Designing a minibinder for the protein-arginine-phosphatase YwlE

The starting design is a 73-residue minibinder set against YwlE from Clostridiaceae.

Target sequence: MKLLFVCTGNTCRSPMAQEIAKKVLAEKGIDAKVSSAGIYAFMGTSASENSLKVMEEIGLDLSNHMASLLDRKMLEENDIILTMTQGHKESIISSAPDFKDKIYTFGEYIGIGKDIIDPFGGSVDVYRSCRQQLEDYTYKLLEII

Starting design: QFIFLKDIKDPKERYLFQAYGIYSERELKTEEGEEKFEKAKKELLEKLDEVKGILDDKEIYKIVEKIFKKYFN

Predicted starting complex, target first:
């Protein structure tokens, strides 16, 4: 199974989602390939400083992350596309309506509904709350995949 | 209608769309924010016109970040 997380810049939310999912799915013996991209990413940029910090707090290392810019090939190659927000989902579907049936918000996919909060421009505490939300959603993801 | 940014052939146009995407959602809630964004956008376009040679996305992102932080940070 190939899983793609998507946010705006691929520097704050989706890199955290990617590494949390890799850890959690591997711990449960689930064979999945996890990646991330940004709709507006500047390719090769590093994860944000606050994302690096809050991920280090749970023993995960984002220091080698390089932002990827979302393209059509990524939609083709992945089985499930999980966006951080409804706005992300709608943007992708507007450009690529033929992929509609594999694109979900993370919250929608797990049956909870709420979008992932946007920590950009916020304090490290907001980033930590975002990371916790991603952790919680990823454990719920285990119940349905 | 949204277009995949890799399909934009003009790199200056692509960088403008990337900056717009990153900053517009948060900063265009007020008339003041819209005015600041238009100033930042104009400054970015002028800077991109001054750039000679090839810069990669990481170097362009540093320029975008420096300009937009001046208006929104």
């Amino acid at each position: 199974m190939k899983l793609l997380f998507v946010c705006t810049g691929n520097t704050c939310r989706s890199p955290m989602a990617q590494e949390i999912a890799k850890k959690v799915l591997a711990e449960k013996g689930i064979d999945a390939k996890v990646s991330s991209a940004g709709i507006y990413a500047f390719m090769g940029t590093s994860a944000s400083e606050n994302s690096l910090k809050v991920m280090e707090e749970i023993g995960l290392d984002l220091s080698n992350h390089m932002a990827s810019l979302l393209d059509r090939k990524m939609l083709e190659e992945n089985d499930i596309i999980l966006t951080m927000t409804q706005g992300h989902k709608e943007s992708i579907i507007s450009s690529a309506p033929d992929f509609k049936d594999k694109i979900y918000t993370f919250g929608e996919y797990i049956g909870i509904g709420k979008d992932i909060i946007d920590p950009f421009g916020g304090s490290v505490d907001v980033y930590r709350s975002c990371r916790q939300q991603l952790e919680d959603y990823t454990y719920k993801l285990l119940e349905i995949i | 209608q949204f277009i995949f940014l890799k399909d934009i052939k003009d790199p200056k146009e692509r960088y403008l769309f990337q900056a717009y995407g990153i900053y517009s959602e948060r900063e265009l809630k007020t008339e003041e924010g819209e005015e600041k964004f238009e100033k930042a956008k104009k400054e970015l376009l002028e800077k991109l016109d001054e750039v000679k040679g090839i810069l990669d996305d990481k170097e362009i992102y540093k320029i975008v970040e420096k300009i937009f932080k001046k208006y929104f940070n």

The binder's N-terminal loop lies along the target, with F2 against target I39, Y40 and S95, F4 among target L70, D71, R72, L75, S95 and A96, and K6 salt-bridged to target D71. Binder helices 1 and 3 gather around target F42, while binder R26 pairs with target D118. All structures and outcomes here are computed, and none is measured. Each variant is built on, and compared with, the best design so far, called the working design.

Variant 1. F2Y+I22Q is predicted to be a weaker binder than the start. Binder Y2 only grazes the target residues that F2 rested on, and binder Q22 gives up isoleucine's contact with target F42. Binder E25 gains polar contacts with target T8 and R13, but these apparently do not make up for the lost packing.

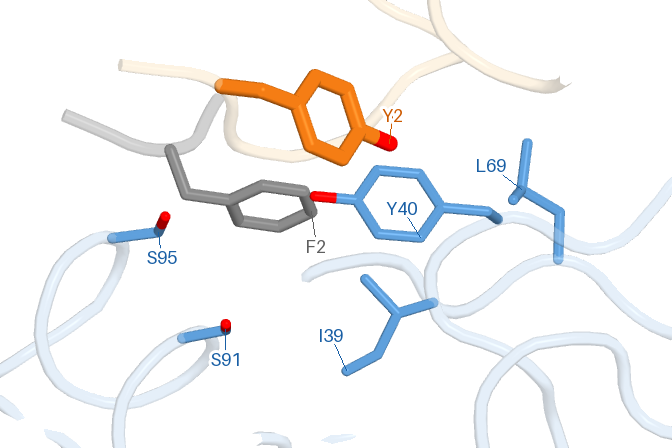
F2Y beside target I39, Y40 and S95, with the old side chain gray, the new one orange and target residues blue. Only one of the repeated predictions is pictured each time, with dashes for its possible hydrogen bonds; the text follows the consensus of the predictions, so the two can differ.

Variant 2. F2R+F4D gives a far looser binder in the prediction. No reliable pose emerges, so there are no new contacts to read. Putting charges in place of rings that lay against partly nonpolar surface is plausibly costly, though the two effects cannot be separated.

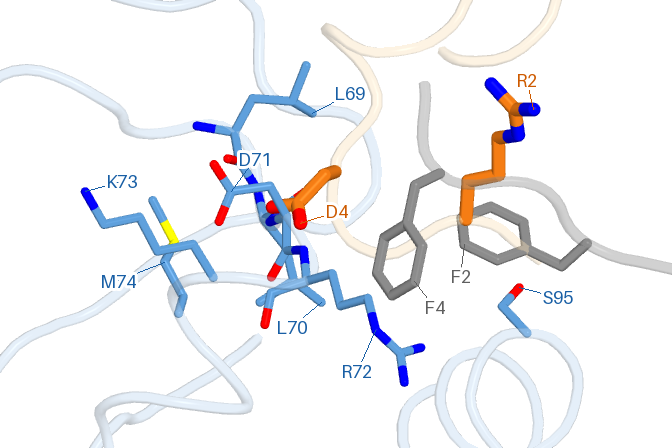
F2R+F4D laid onto the earlier pose, near target L70, D71, R72 and S95.

Variant 3. Q18N is dropped, as it is expected to bind less well. Binder Q18 hydrogen-bonds to the backbone of target A41 and lies against target F42. The variant cannot be placed with confidence; perhaps the shorter amide cannot make that bond in these surroundings.

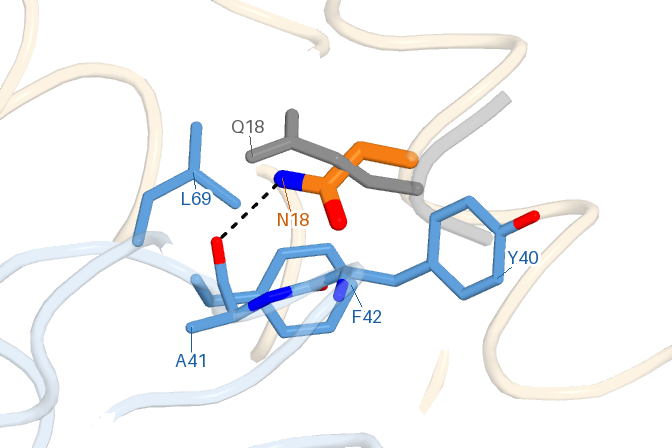
Q18N near target Y40, A41 and F42.

Variant 4. For F2Y alone, the binding outlook is likely neutral, and the working design stays. Binder Y2 still rests on target S95, but loses the backbone hydrogen bond there and the packing on target I39 and Y40. The contacts do not explain why this costs so little.

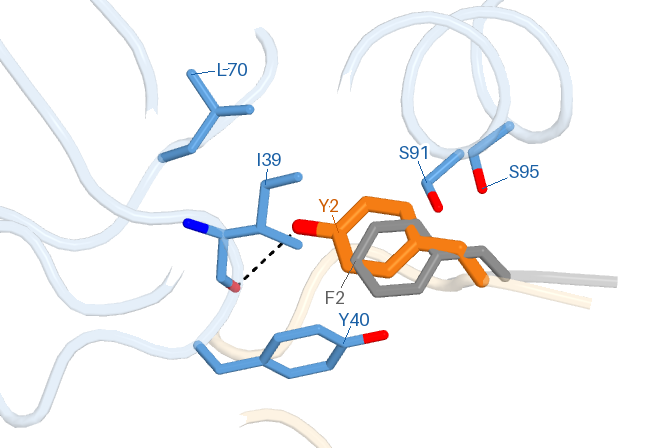
F2Y near target I39, Y40 and S95.

Variant 5. With I22Q alone, predicted binding is reduced. Binder Q22 leaves target F42 and merely brushes target T8, G9 and F120, while binder D57 loses its hold on target F42 and M43. A nonpolar contact seems to have been traded for an amide with no partner.

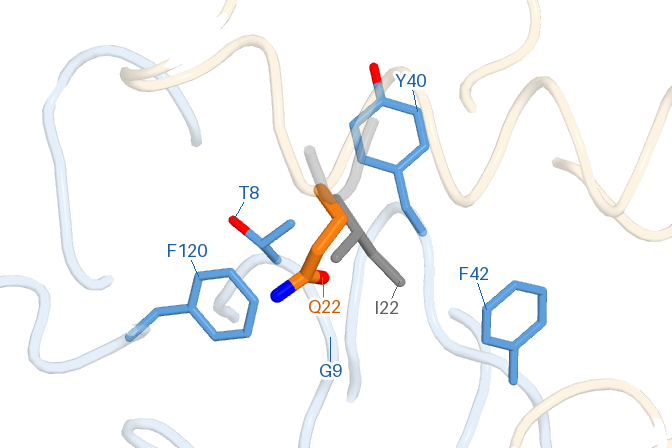
I22Q among target T8, G9, F42 and F120.

Variant 6. Q18E is a large predicted impairment, and yields no dependable pose. Glutamate has glutamine's length but cannot donate a hydrogen bond to a backbone carbonyl. It may also be costly to bury its charge beside target A41 and F42.

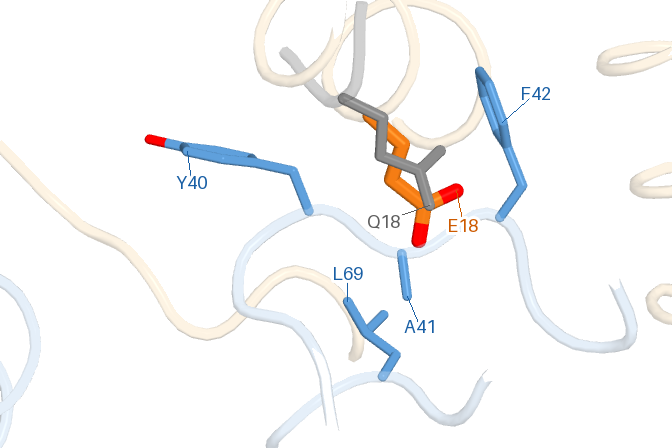
Q18E near target A41 and F42.

Variant 7. L5F+K58D is modelled as a much weaker binder. Binder L5 lay against target Y40 and L69, and binder K58 against target G44 and T45. Added bulk or reversed charge could be responsible, but with no trustworthy pose the cause stays open.

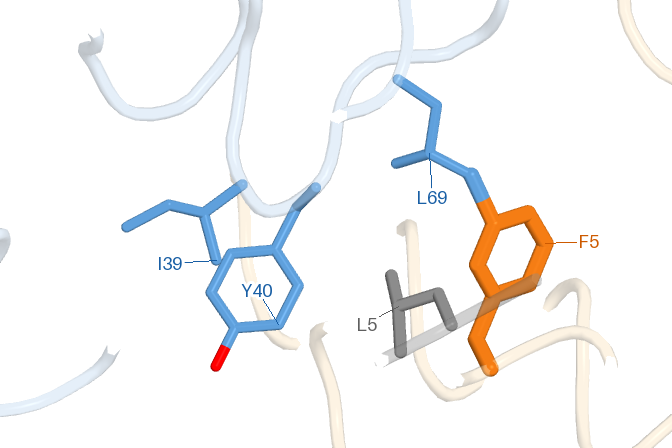
L5F near target I39, Y40 and L69.

Variant 8. Q18N+I22Q is predicted to bind more tightly and becomes the working design. Binder N18 hydrogen-bonds to the backbone of target Y40 and A41, and binder Q22 to that of target Y40, while both pack on target F42. Helix 3 adjusts too: binder D57 loses its bond to target M43, and binder E65 meets target F42 and T45.

Each mutation was unfavorable alone, so the gain belongs to the pair. The shorter residue at binder position 18 may let both amides settle against the backbone of this target loop.

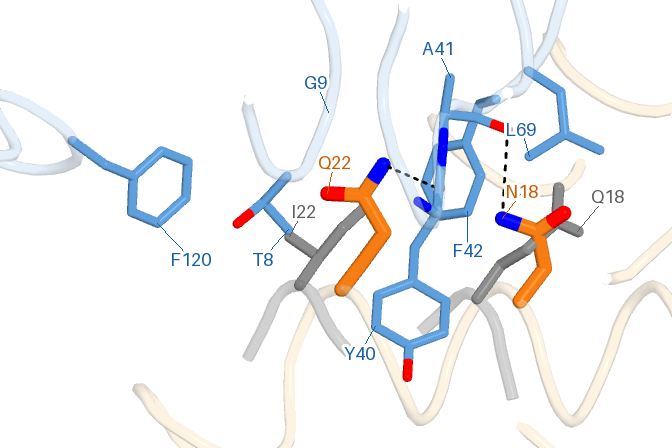
Q18N+I22Q beside target Y40, A41 and F42.

Variant 9. F17R is kept, with better predicted binding. Old and new side chains alike make only glancing contact with target Y40, so the contacts offer no explanation. Arginine may simply suit a position at the edge of the interface.

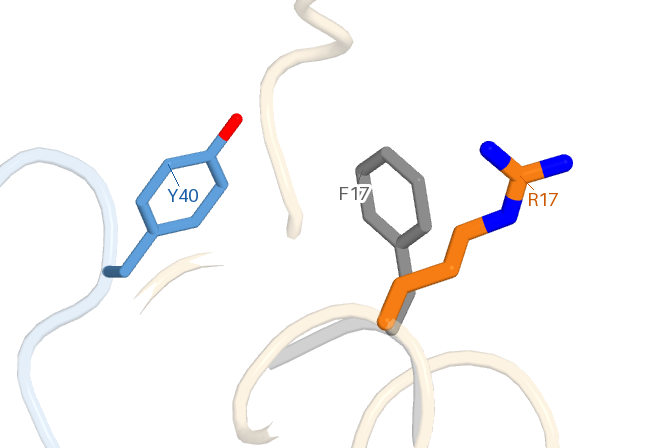
F17R near target Y40.

Variant 10. For K6E+Q22I, the predicted outlook is strongly negative. Binder E6 exchanges the salt bridge with target D71 for one with target R72. Binder I22 packs on target Y40 and F42 but cannot keep glutamine's hydrogen bond, and binder N18 loses its bond to target A41. This fits the idea that the amides depend on each other, although K6E may also contribute.

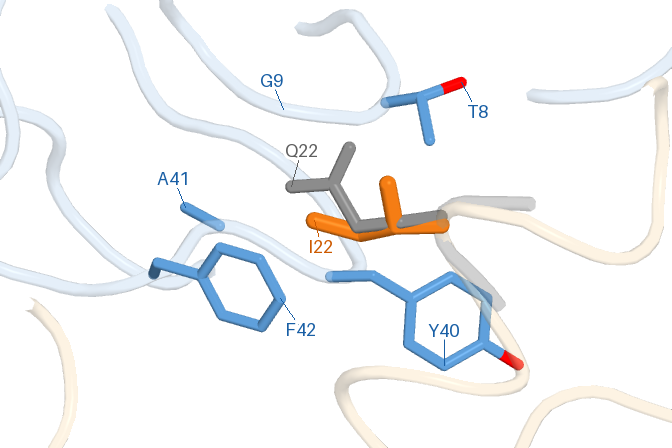
Q22I beside target Y40, A41 and F42.

Variant 11. With F2N+Q22V, binding is expected to decline. Binder V22 keeps the packing but forfeits the hydrogen bond to target Y40. Binder N2 scarcely reaches the target, and its neighbor I3 takes over contacts with target I92 and S95. Either mutation could account for the decline.

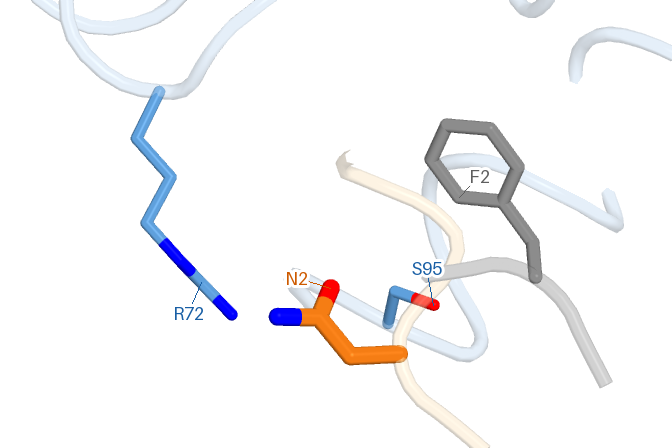
F2N near target R72 and S95, with the old binder laid onto the new pose.

Variant 12. K6Y is a probable impairment in the model. Tyrosine lies against target L69 and D71 as lysine did, but cannot form the salt bridge with target D71. Packing alone appears insufficient at this charged patch.

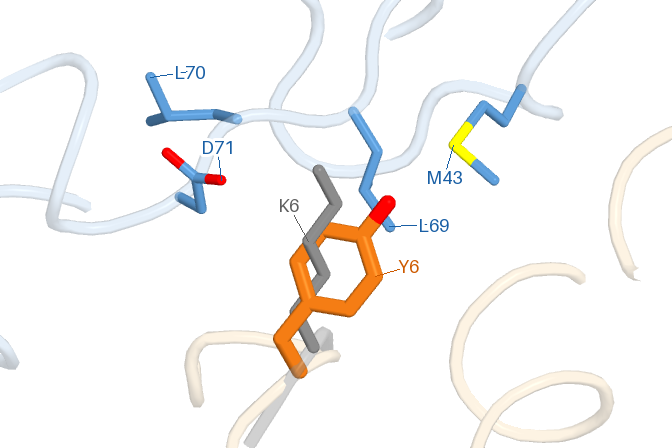
K6Y beside target L69 and D71.

Variant 13. F4L is computed to be the weaker binder. Binder L4 still touches target L70 and R72, but no longer packs on target D71, L75, S95 or A96. It gains a backbone hydrogen bond to target S95 as binder F2 loses its own. Leucine is probably too small to fill the space the ring occupied.

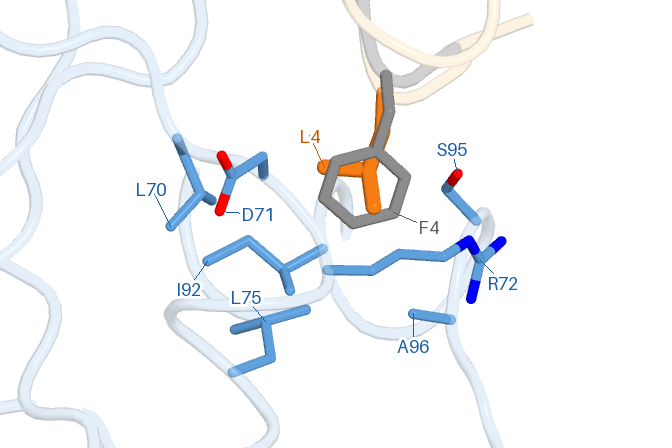
F4L among target L70, R72, L75, S95 and A96.

Variant 14. F2Y+L5P gives a tighter predicted binder and is the new working design. Binder Y2 hydrogen-bonds to the backbone of target I39, keeps the backbone bond to target S95, and packs on target I39, Y40 and S91. Binder P5 retains contact with target L69 but leaves target Y40.

Proline restricts the backbone and might hold the loop where tyrosine can use its hydroxyl. However, F2Y alone was neutral on an earlier design and L5P is never tried alone, so neither can take the credit.

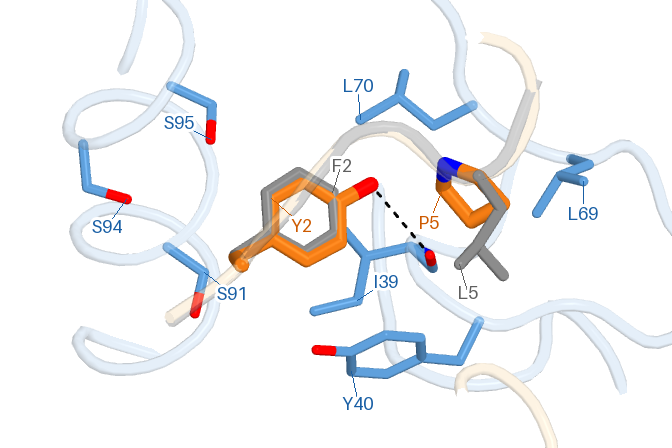
F2Y+L5P near target I39, Y40, L69 and S95.

Variant 15. K6E brings no predicted gain or loss and is not carried forward. Binder E6 sits near the like charge of target D71, but forms a salt bridge and a backbone hydrogen bond with target R72. One ion pair seems able to replace the other, an option tyrosine lacked. This points toward Q22I as the main problem in variant 10, though the working design has since changed.

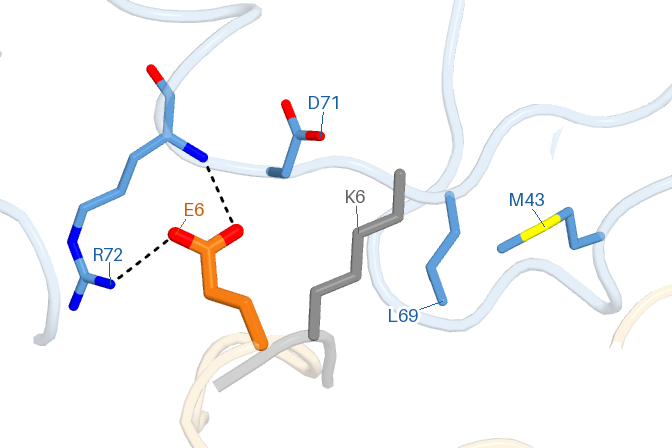
K6E near target D71 and R72.

Variant 16. For D57N+Y61M, the computed outlook is sharply negative, with no credible pose. Binder D57 rested on target M43, and binder Y61 on target F42 and M43. Losing the ring may weaken the enclosure of target F42, but the lost charge could matter too.

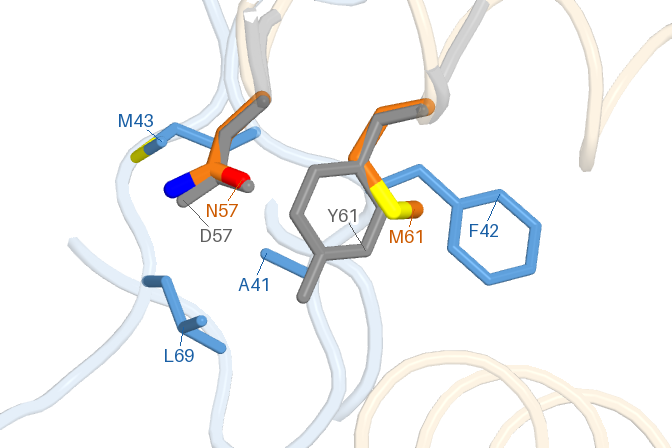
D57N+Y61M laid onto the earlier pose, near target F42 and M43.

Variant 17. With Y2G, modelled binding is reduced. Glycine makes only faint contact with target S95, and the packing and hydrogen bonds of binder Y2 disappear. Removing the ring probably both uncovers this surface and loosens the binder's loop.

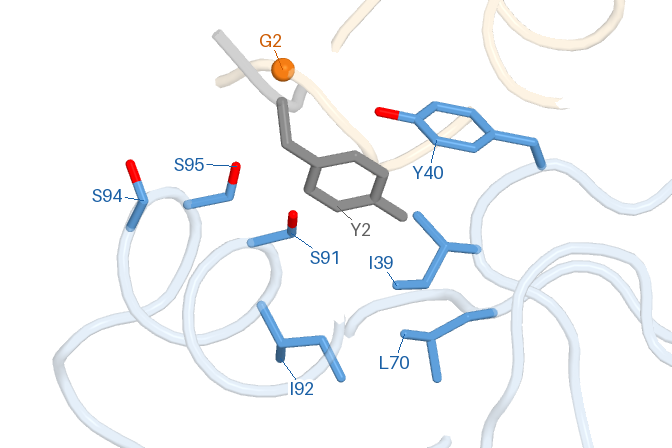
Y2G near target I39, Y40, S91 and S95.

The best design overall is variant 14, which carries F2Y+L5P+F17R+Q18N+I22Q. It has a confidently modelled interface and is predicted to bind far better than the start.

Final design: QYIFPKDIKDPKERYLRNAYGQYSERELKTEEGEEKFEKAKKELLEKLDEVKGILDDKEIYKIVEKIFKKYFN

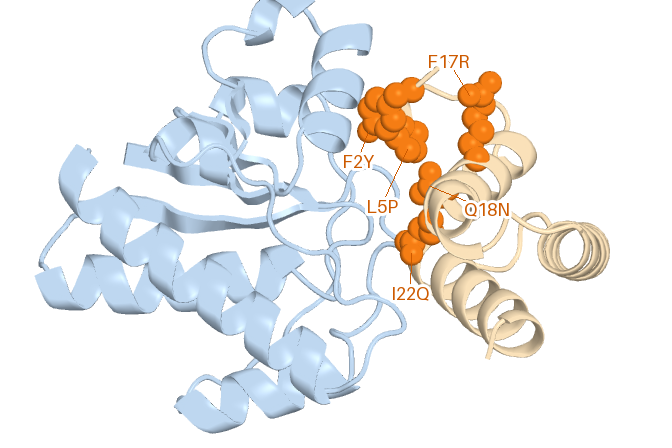
The final complex, with the target pale blue, the binder pale orange and side chains that differ from the start as orange spheres.

The predictions favor a binder that surrounds target F42 while hydrogen-bonding to the backbone beside it. Binder N18 and Q22 do this as a pair, with binder A19, Y61, V64 and E65 adding packing around the ring. In the binder's N-terminal loop, they favor an aromatic residue at position 2, best as tyrosine accompanied by P5, and phenylalanine at position 4 to reach target L75 and A96. Binder position 6 suits a charged side chain that can pair with target D71 or R72. Arginine is preferred to phenylalanine at binder position 17, for unclear reasons. Binder R26 keeps its salt bridge with target D118, but its importance is untested.

The predictions argue against shrinking the rings at binder positions 2 and 4, placing glutamate at 18 or tyrosine at 6, and installing either N18 or Q22 without the other. They also disfavor F2R+F4D, L5F+K58D and D57N+Y61M, although only as pairs.